# An antibody against a transposon-transfer assisting protein

The site on this bacterial transposon-transfer assisting protein posed a problem of mixed chemistry. Its helices offered a patch of leucine, methionine and tyrosine, bordered by amides and acids, so a binder had to cover a greasy surface while accommodating a polar rim. All structures and binding outcomes described here were computed, not measured.

Target sequence: MMNFTQDERNMMMLYSPGTRSGLCEALTLMKEQLSEDESELFALADSVLRKVSAMDDAAFEKLNLYPD

Starting antibody Fv: VH: QVQLVQSGAEVKKPGSSVKVSCKASGGSFRRYIISWVRQAPGQGLEWMGGIITLLGIANYAQKFQGRVTITADESTSTAYMELSSLRSEDTAVYYCARIYFPSDTLGFDYWGRGTLVTVSS VL: DIQMTQSPSTLSASVGDRVTITCRASEGIGNYLAWYQQKPGKAPKLLIYKASSLESGVPSRFSGSRSGTEFTLTISSLQPDDFATYYCQQISGPLSTFGGGTKVEIK

A model of the two together, with the target as the first chain:
Amino acid sequence: MMNFTQDERNMMMLYSPGTRSGLCEALTLMKEQLSEDESELFALADSVLRKVSAMDDAAFEKLNLYPD
Amino acid sequence: QVQLVQSGAEVKKPGSSVKVSCKASGGSFRRYIISWVRQAPGQGLEWMGGIITLLGIANYAQKFQGRVTITADESTSTAYMELSSLRSEDTAVYYCARIYFPSDTLGFDYWGRGTLVTVSS
Amino acid sequence: DIQMTQSPSTLSASVGDRVTITCRASEGIGNYLAWYQQKPGKAPKLLIYKASSLESGVPSRFSGSRSGTEFTLTISSLQPDDFATYYCQQISGPLSTFGGGTKVEIK
Repeated sequence: MMNFTQDERNMMMLYSPGTRSGLCEALTLMKEQLSEDESELFALADSVLRKVSAMDDAAFEKLNLYPD
Repeated sequence: QVQLVQSGAEVKKPGSSVKVSCKASGGSFRRYIISWVRQAPGQGLEWMGGIITLLGIANYAQKFQGRVTITADESTSTAYMELSSLRSEDTAVYYCARIYFPSDTLGFDYWGRGTLVTVSS
Repeated sequence: DIQMTQSPSTLSASVGDRVTITCRASEGIGNYLAWYQQKPGKAPKLLIYKASSLESGVPSRFSGSRSGTEFTLTISSLQPDDFATYYCQQISGPLSTFGGGTKVEIK
């Protein structure tokens, strides 16, 4: 099971259009748009993109972003 | 001090369009997710859609899909909502509100004062 | 779309009463729920975010809790300033939804 931090879950919750490919596209664009002084947000986006890219669409659809 | 300043009241005829602006100041507009929320007289709050200002990616409630367009202009720190094919039931106060990310406060902590749009013949 | 069912729609109470307002989500939303207070002619004001976190400047008599998909806003001892309409809102994804609202009136 892929491990996500709370900040990573919040980013996915706010930025995802609902599909794995759409989220990957959004995060790739985010990394391109961020400036040099936004390194923490860049690192967060990079971490989420790496984890989401490593799964298939079925696994993405089964993600529990709201653990109890 | 974060502020969201909205454009003034509008009176519109059925079938026309309205475009409401929401200018942000006092914070980093690139970090905002701006939502539009309307409230018809005597009714509750209705979320219409929002935009990730950094990316220019908008999402819309199904009810408004095809009639609403939400945009952002980073150079002026301004978000816009355009509602087309207006009907009398679109008479409402239209609010803009923000979520700031990254932040622990996951809610609309700042709101505009609202823009009254009246649709009448 | 996630449906938010808020109850009651209207509530009559006296100063000093304990007030409880409930929202139920149609599916799991974690703790991604906010509560707002709105007075006539004014924009809503954020009270609580993440189901139970109190926004800065909000009196401690306000609290929120979650049990599964059921969320509760509690005012421990109602004050005159608290007569208003309250809304819950889910923000658990790209599409948000408000509850129908609860008007708290003087008994």

Numbering runs sequentially along each chain, not by an antibody scheme. Antibody residues are marked heavy or light, and all others belong to the target. A script chose the mutations, and each variant was built on and compared with the best design so far.

## The hydrophobic patch and its rim

The first variant combined heavy R to I at position 30, heavy P to W at position 102 and light Y to F at position 32. The arginine had paired with E38 and hydrogen-bonded to the Q33 backbone, and the proline had rested on L41. The tyrosine had hydrogen-bonded to Q6 and N10 while lying against M13 and Y66. Predicted affinity decreased sharply. Heavy W102 reached M30 and L34 as well as L41, but the polar bonds at the other two positions disappeared. That may have been a poor exchange, though no mutation could be blamed individually.

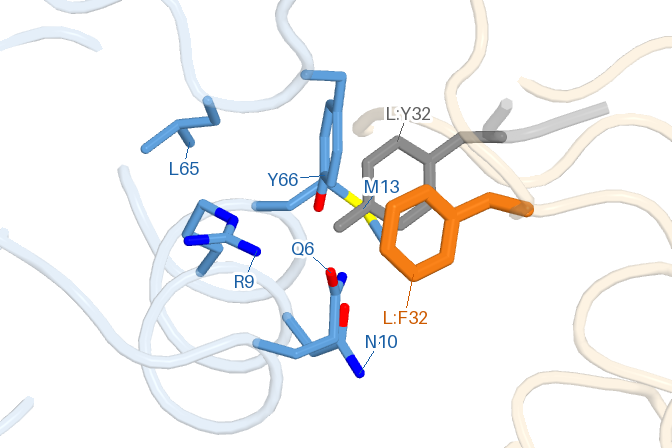
Light Y to F at position 32 near target Q6, N10, M13 and Y66, with the old side chain gray, the new one orange and target residues blue. Throughout, dashed lines are the polar contacts of just the one model drawn; the text follows the consensus of the predictions, so the two can differ.

Heavy I to F at position 52 replaced a side chain that lay against Y15. The variant came out behind in the prediction. The ring touched both L14 and Y15, but heavy F101 lost L44, suggesting that the added bulk disturbed neighboring packing.

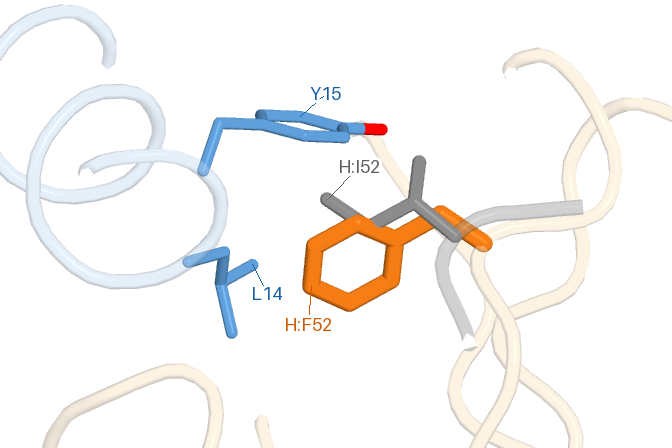
Heavy I to F at position 52, with target L14 and Y15.

Next came heavy F to Q at position 101 with light P to E at position 94. The phenylalanine had sat among N10, M11, L14, Y15, L41 and L44, whereas the proline only grazed M13 and S16. This variant was expected to be a weaker binder. The glutamine kept just L14 and Y15, and the glutamate met P17. A polar amide probably filled the hydrophobic pocket poorly, although the paired mutations left the cause uncertain.

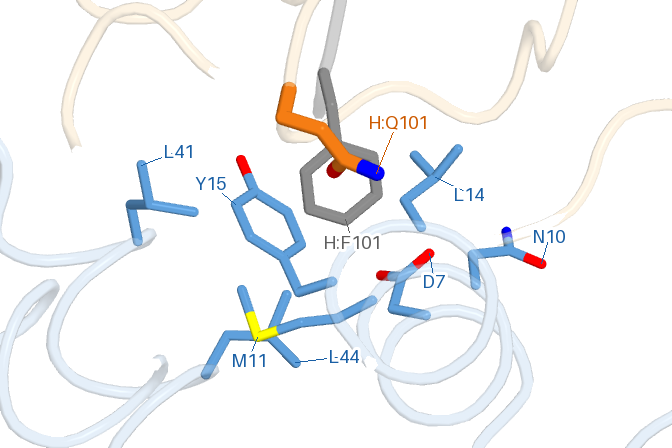
Heavy F to Q at position 101, with target N10, M11, L14, Y15, L41 and L44.

Heavy L55, which contacted Y15, A26, L29 and M30, was probed with L to F at position 55. Predicted affinity decreased. The ring kept the same partners, so the contacts did not explain the loss.

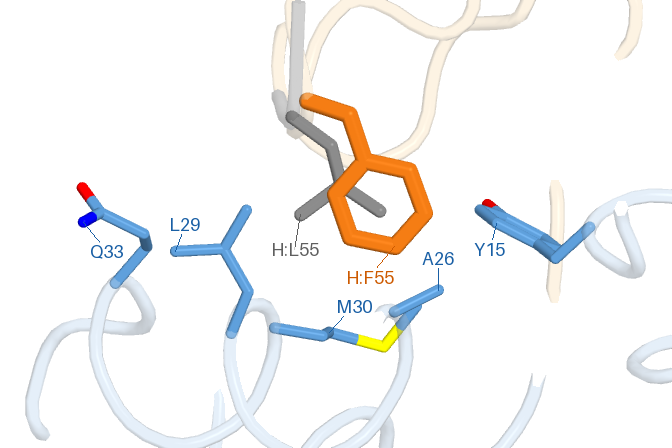
Heavy L to F at position 55, with target Y15, A26, L29 and M30.

## CDR-H1, CDR-L1 and their neighbors

Heavy I to F at position 33 was paired with light Y to W at position 32. The isoleucine had touched L14, and the tyrosine still bonded to Q6 and N10 beside M13 and Y66. The pair came out ahead in the prediction and became the best design so far. Heavy F33 spanned L14 and Y15, while light W32 lay on N10 and M13 without the old hydrogen bonds. Wider coverage of the hydrophobic patch may have helped, but neither mutation was tested alone.

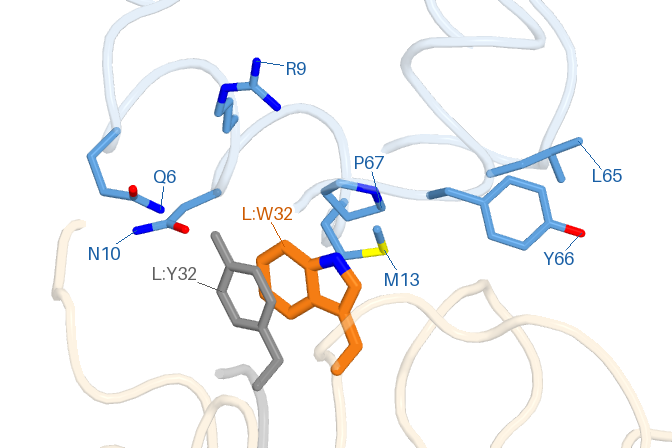
Light Y to W at position 32, with target Q6, N10, M13 and Y66.

Another variant carried heavy I to K at position 52, heavy D to N at position 104 and light I to T at position 29. Heavy I52 had leaned on Y15, heavy D104 had brushed Q6 and N10, and light I29 had brushed Y66. A weaker binder was predicted. The lysine still met Y15, the asparagine had no stable partner, and the threonine only skimmed M13 and L65. Heavy R31 also lost its salt bridge to E38. That loss, or placing a charge against the hydrophobic patch, could have contributed.

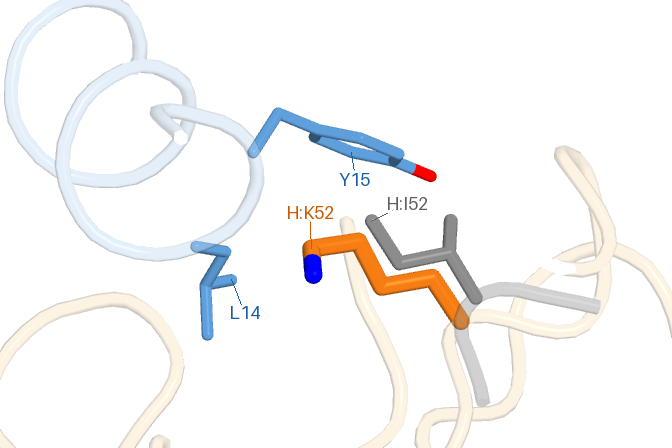
Heavy I to K at position 52, with target L14 and Y15.

Light G to R at position 28 and light K to T at position 50 altered residues in faint contact with the target, the first with Y66 and the second with Q6 and N10. Predicted affinity was essentially unchanged, and the mutations were not kept. Neither new side chain engaged the target consistently, so little seemed to be gained or lost.

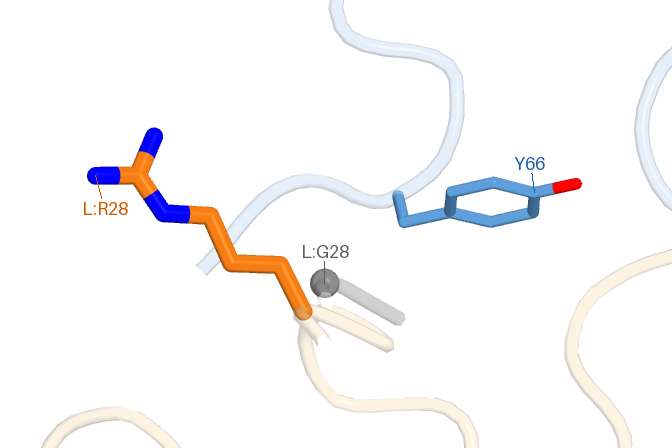
Light G to R at position 28, with target Y66.

## The CDR3 loops and the central pocket

Heavy F to I at position 101 changed only the ring lodged among N10, M11, L14, Y15, L41 and L44. The variant fell far behind in the prediction. Isoleucine retained only Y15, which heavy F33 no longer touched. Hydrophobicity alone was apparently insufficient, as the shorter, branched side chain could not span the pocket.

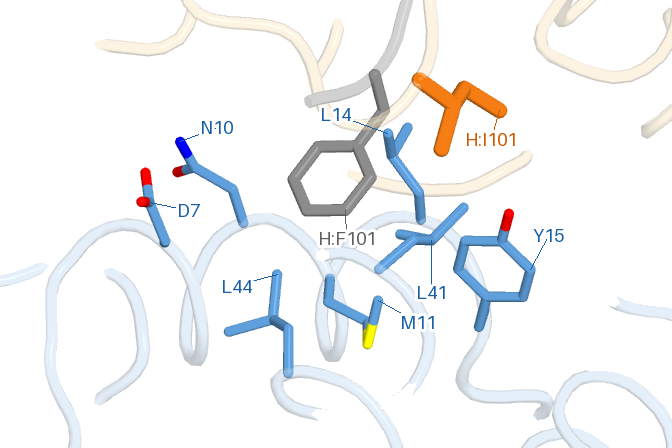
Heavy F to I at position 101, with target M11, L14, Y15, L41 and L44.

Heavy I to Y at position 52, heavy L to N at position 106 and light P to M at position 94 replaced residues resting on Y15, N10 and P17, respectively. This combination was expected to bind much more weakly. The antibody shifted on the target. Although the methionine touched Y15 and P17, neither the tyrosine nor the asparagine held a lasting contact, and heavy F33 left L14 and Y15. Crowding at heavy position 52 was one possible cause.

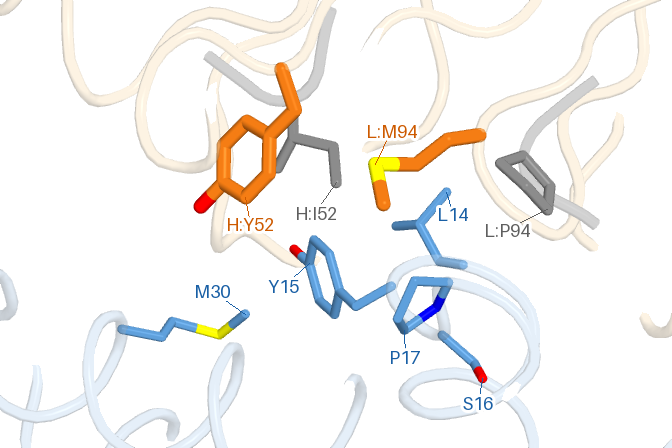
Light P to M at position 94 and heavy I to Y at position 52, with target L14, Y15 and P17.

## The edges at E38 and Y66

Heavy R to K at position 31 exchanged a residue that formed a salt bridge with E38 and touched L41. Predicted affinity increased, making this the best design so far. Lysine preserved both interactions and also packed against E38, while light K50 gained a hydrogen bond to N10. A less bulky side chain may have fitted this edge more closely.

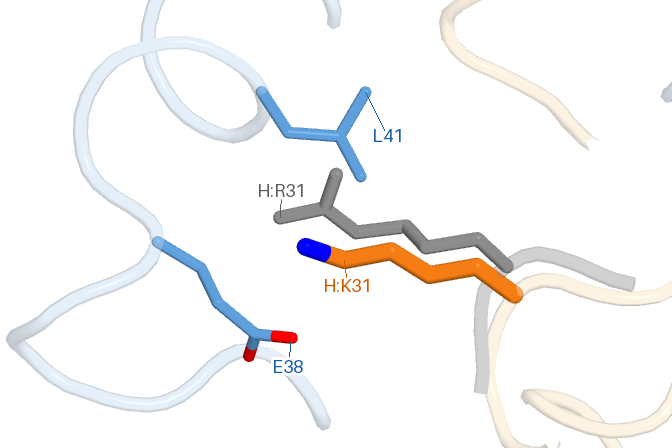
Heavy R to K at position 31, with target E38 and L41.

That lysine, with its hold on E38 and L41, was then changed by heavy K to H at position 31, alongside light N to K at position 31 and light W to V at position 32. The asparagine had scarcely reached Y66, and the tryptophan had covered N10, M13 and Y66. The variant was expected to be a stronger binder, and all three mutations were carried forward. Histidine kept the packing and replaced the salt bridge with a hydrogen bond to E38. Light K31 met Y66, and light V32 stayed on M13 and Y66. The heavy S103 backbone now bonded to N10 and heavy L106 reached M13, perhaps because valine left more room, though the credit could not be divided.

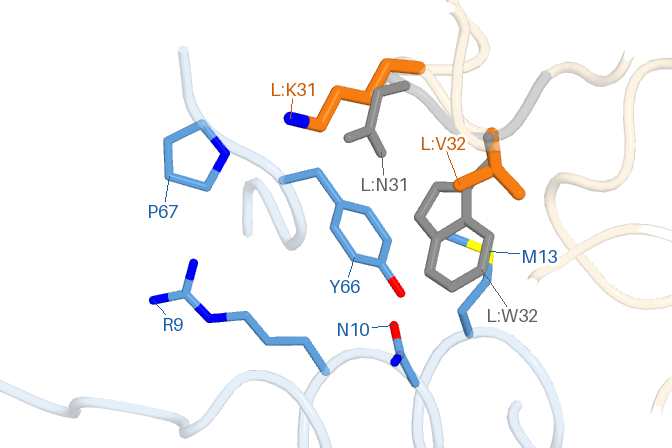
Light W to V at position 32 and light N to K at position 31, with target N10, M13 and Y66.

## Around N10 and L14

Heavy F to L at position 101 came with heavy D to E at position 104. The ring had contacted N10, M11, L14, L41 and L44, and the aspartate by now hydrogen-bonded to N10. Predicted affinity dropped steeply. Leucine reached only L14 and Y15, glutamate merely grazed D7 and N10, and heavy F33 lost its packing. As with isoleucine, an underfilled pocket was a likely contributor.

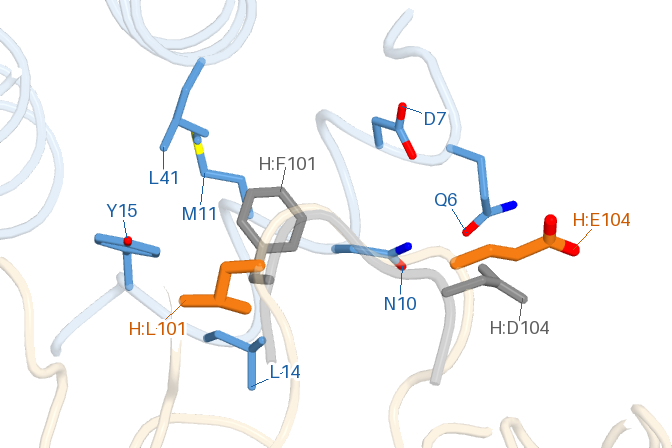
Heavy F to L at position 101 and heavy D to E at position 104, with target D7, N10, M11, L14 and L41.

Heavy F to L at position 33 and heavy D to L at position 104 replaced the ring over L14 and Y15 and the acid bonded to N10. The result came out far behind in the prediction. In a shifted pose, heavy L33 kept only L14, heavy L104 settled on L41, and heavy H31 lost its packing on E38 and L41. The new leucine at heavy position 104 may have favored a poorer arrangement, but its effect was not isolated.

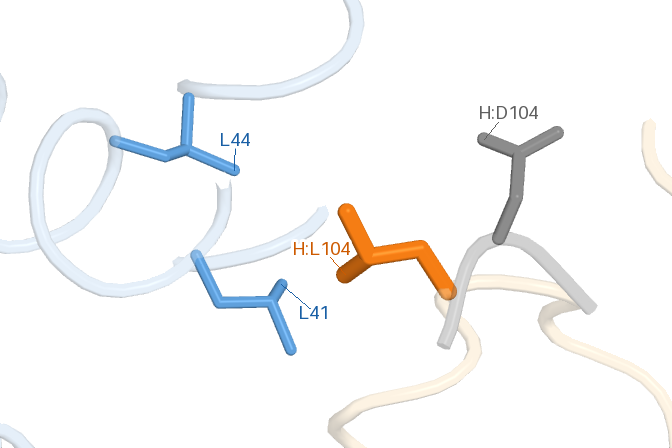
Heavy D to L at position 104, with target L41 and L44 and the old binder laid onto the new pose.

Light G to A at position 93 added a methyl group where glycine had only brushed M13. The prediction was about level, and glycine stayed. Alanine touched L14 while heavy R30 lost its packing on E38, small changes that may have offset each other.

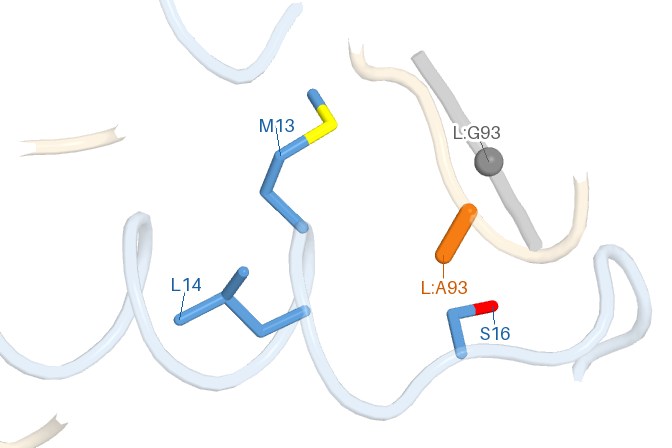
Light G to A at position 93, with target M13, L14 and S16.

Heavy F to Y at position 101 put a hydroxyl on the ring enclosed by N10, M11, L14, L41 and L44. The variant was expected to be a weaker binder. Tyrosine bonded to the D7 backbone but lost L44, and heavy R30 and heavy H31 lost packing at the E38 edge. Accommodating the hydroxyl probably cost more than its bond returned.

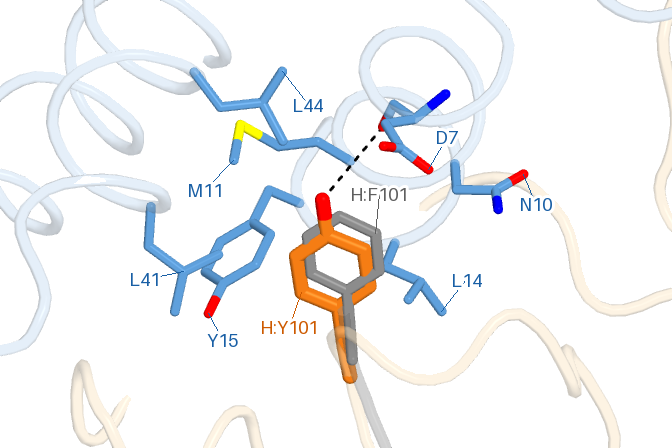
Heavy F to Y at position 101, with target D7, N10, M11, L14, L41 and L44.

Light K to L at position 50 removed an amine that had come to hydrogen-bond with Q6 and N10, on a side chain touching Y66. Predicted affinity held roughly steady, and lysine was retained. Leucine kept only Y66, while heavy D104 lost its bond to N10 and sat near the like-charged D7. These rim hydrogen bonds seemed to add little, perhaps because water could replace them.

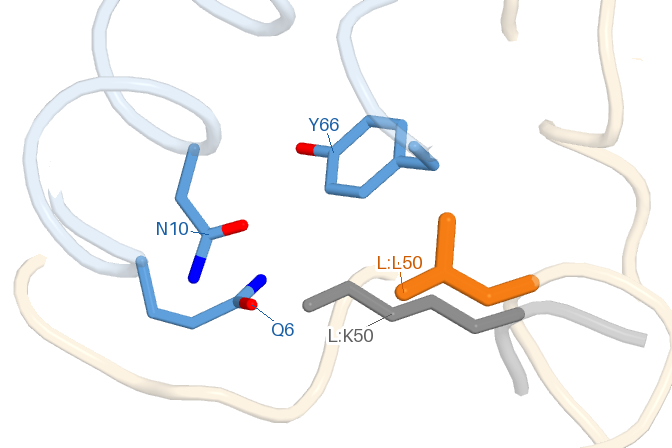
Light K to L at position 50, with target Q6, N10 and Y66.

## What the target wants from a binder

The best design overall carried heavy H31, heavy F33, light K31 and light V32. It came out far ahead of the start in the prediction, with a confidently modelled interface.

Final sequence: VH: QVQLVQSGAEVKKPGSSVKVSCKASGGSFRHYFISWVRQAPGQGLEWMGGIITLLGIANYAQKFQGRVTITADESTSTAYMELSSLRSEDTAVYYCARIYFPSDTLGFDYWGRGTLVTVSS VL: DIQMTQSPSTLSASVGDRVTITCRASEGIGKVLAWYQQKPGKAPKLLIYKASSLESGVPSRFSGSRSGTEFTLTISSLQPDDFATYYCQQISGPLSTFGGGTKVEIK

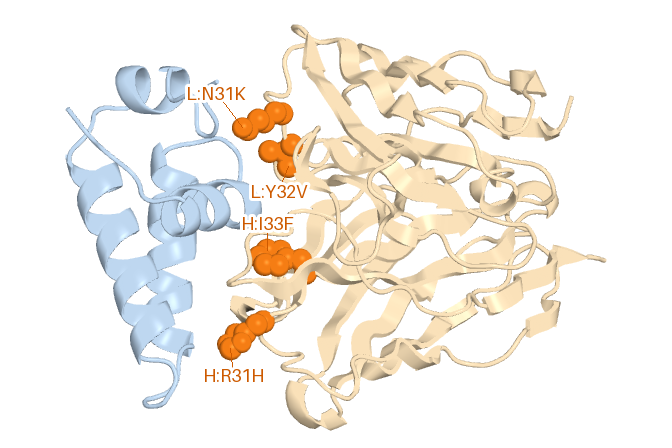
The final complex, with the target pale blue, the binder pale orange and side chains that differ from the start as orange spheres.

The predictions favored a closely fitted hydrophobic center. Heavy position 101 wanted phenylalanine among M11, L14, L41 and L44, and every variant with a smaller or more polar residue there fell behind. Phenylalanine at heavy position 33 covered L14 and Y15, though it was only assessed alongside other mutations. Heavy I52 against Y15 and heavy L55 among Y15, A26, L29 and M30 were best left aliphatic.

At the rim, the predictions favored polar partners for E38, with arginine at heavy position 30 and histidine at heavy position 31, where a salt bridge was not required. Light K31 and the compact light V32 suited the M13 and Y66 edge as part of the best combination. Aspartate was the safest choice at heavy position 104, although it was never changed alone, while light positions 28, 50 and 93 tolerated the substitutions tried. The changes to avoid were rings at heavy positions 52 and 55, and any trade of central fit for an extra hydrogen bond.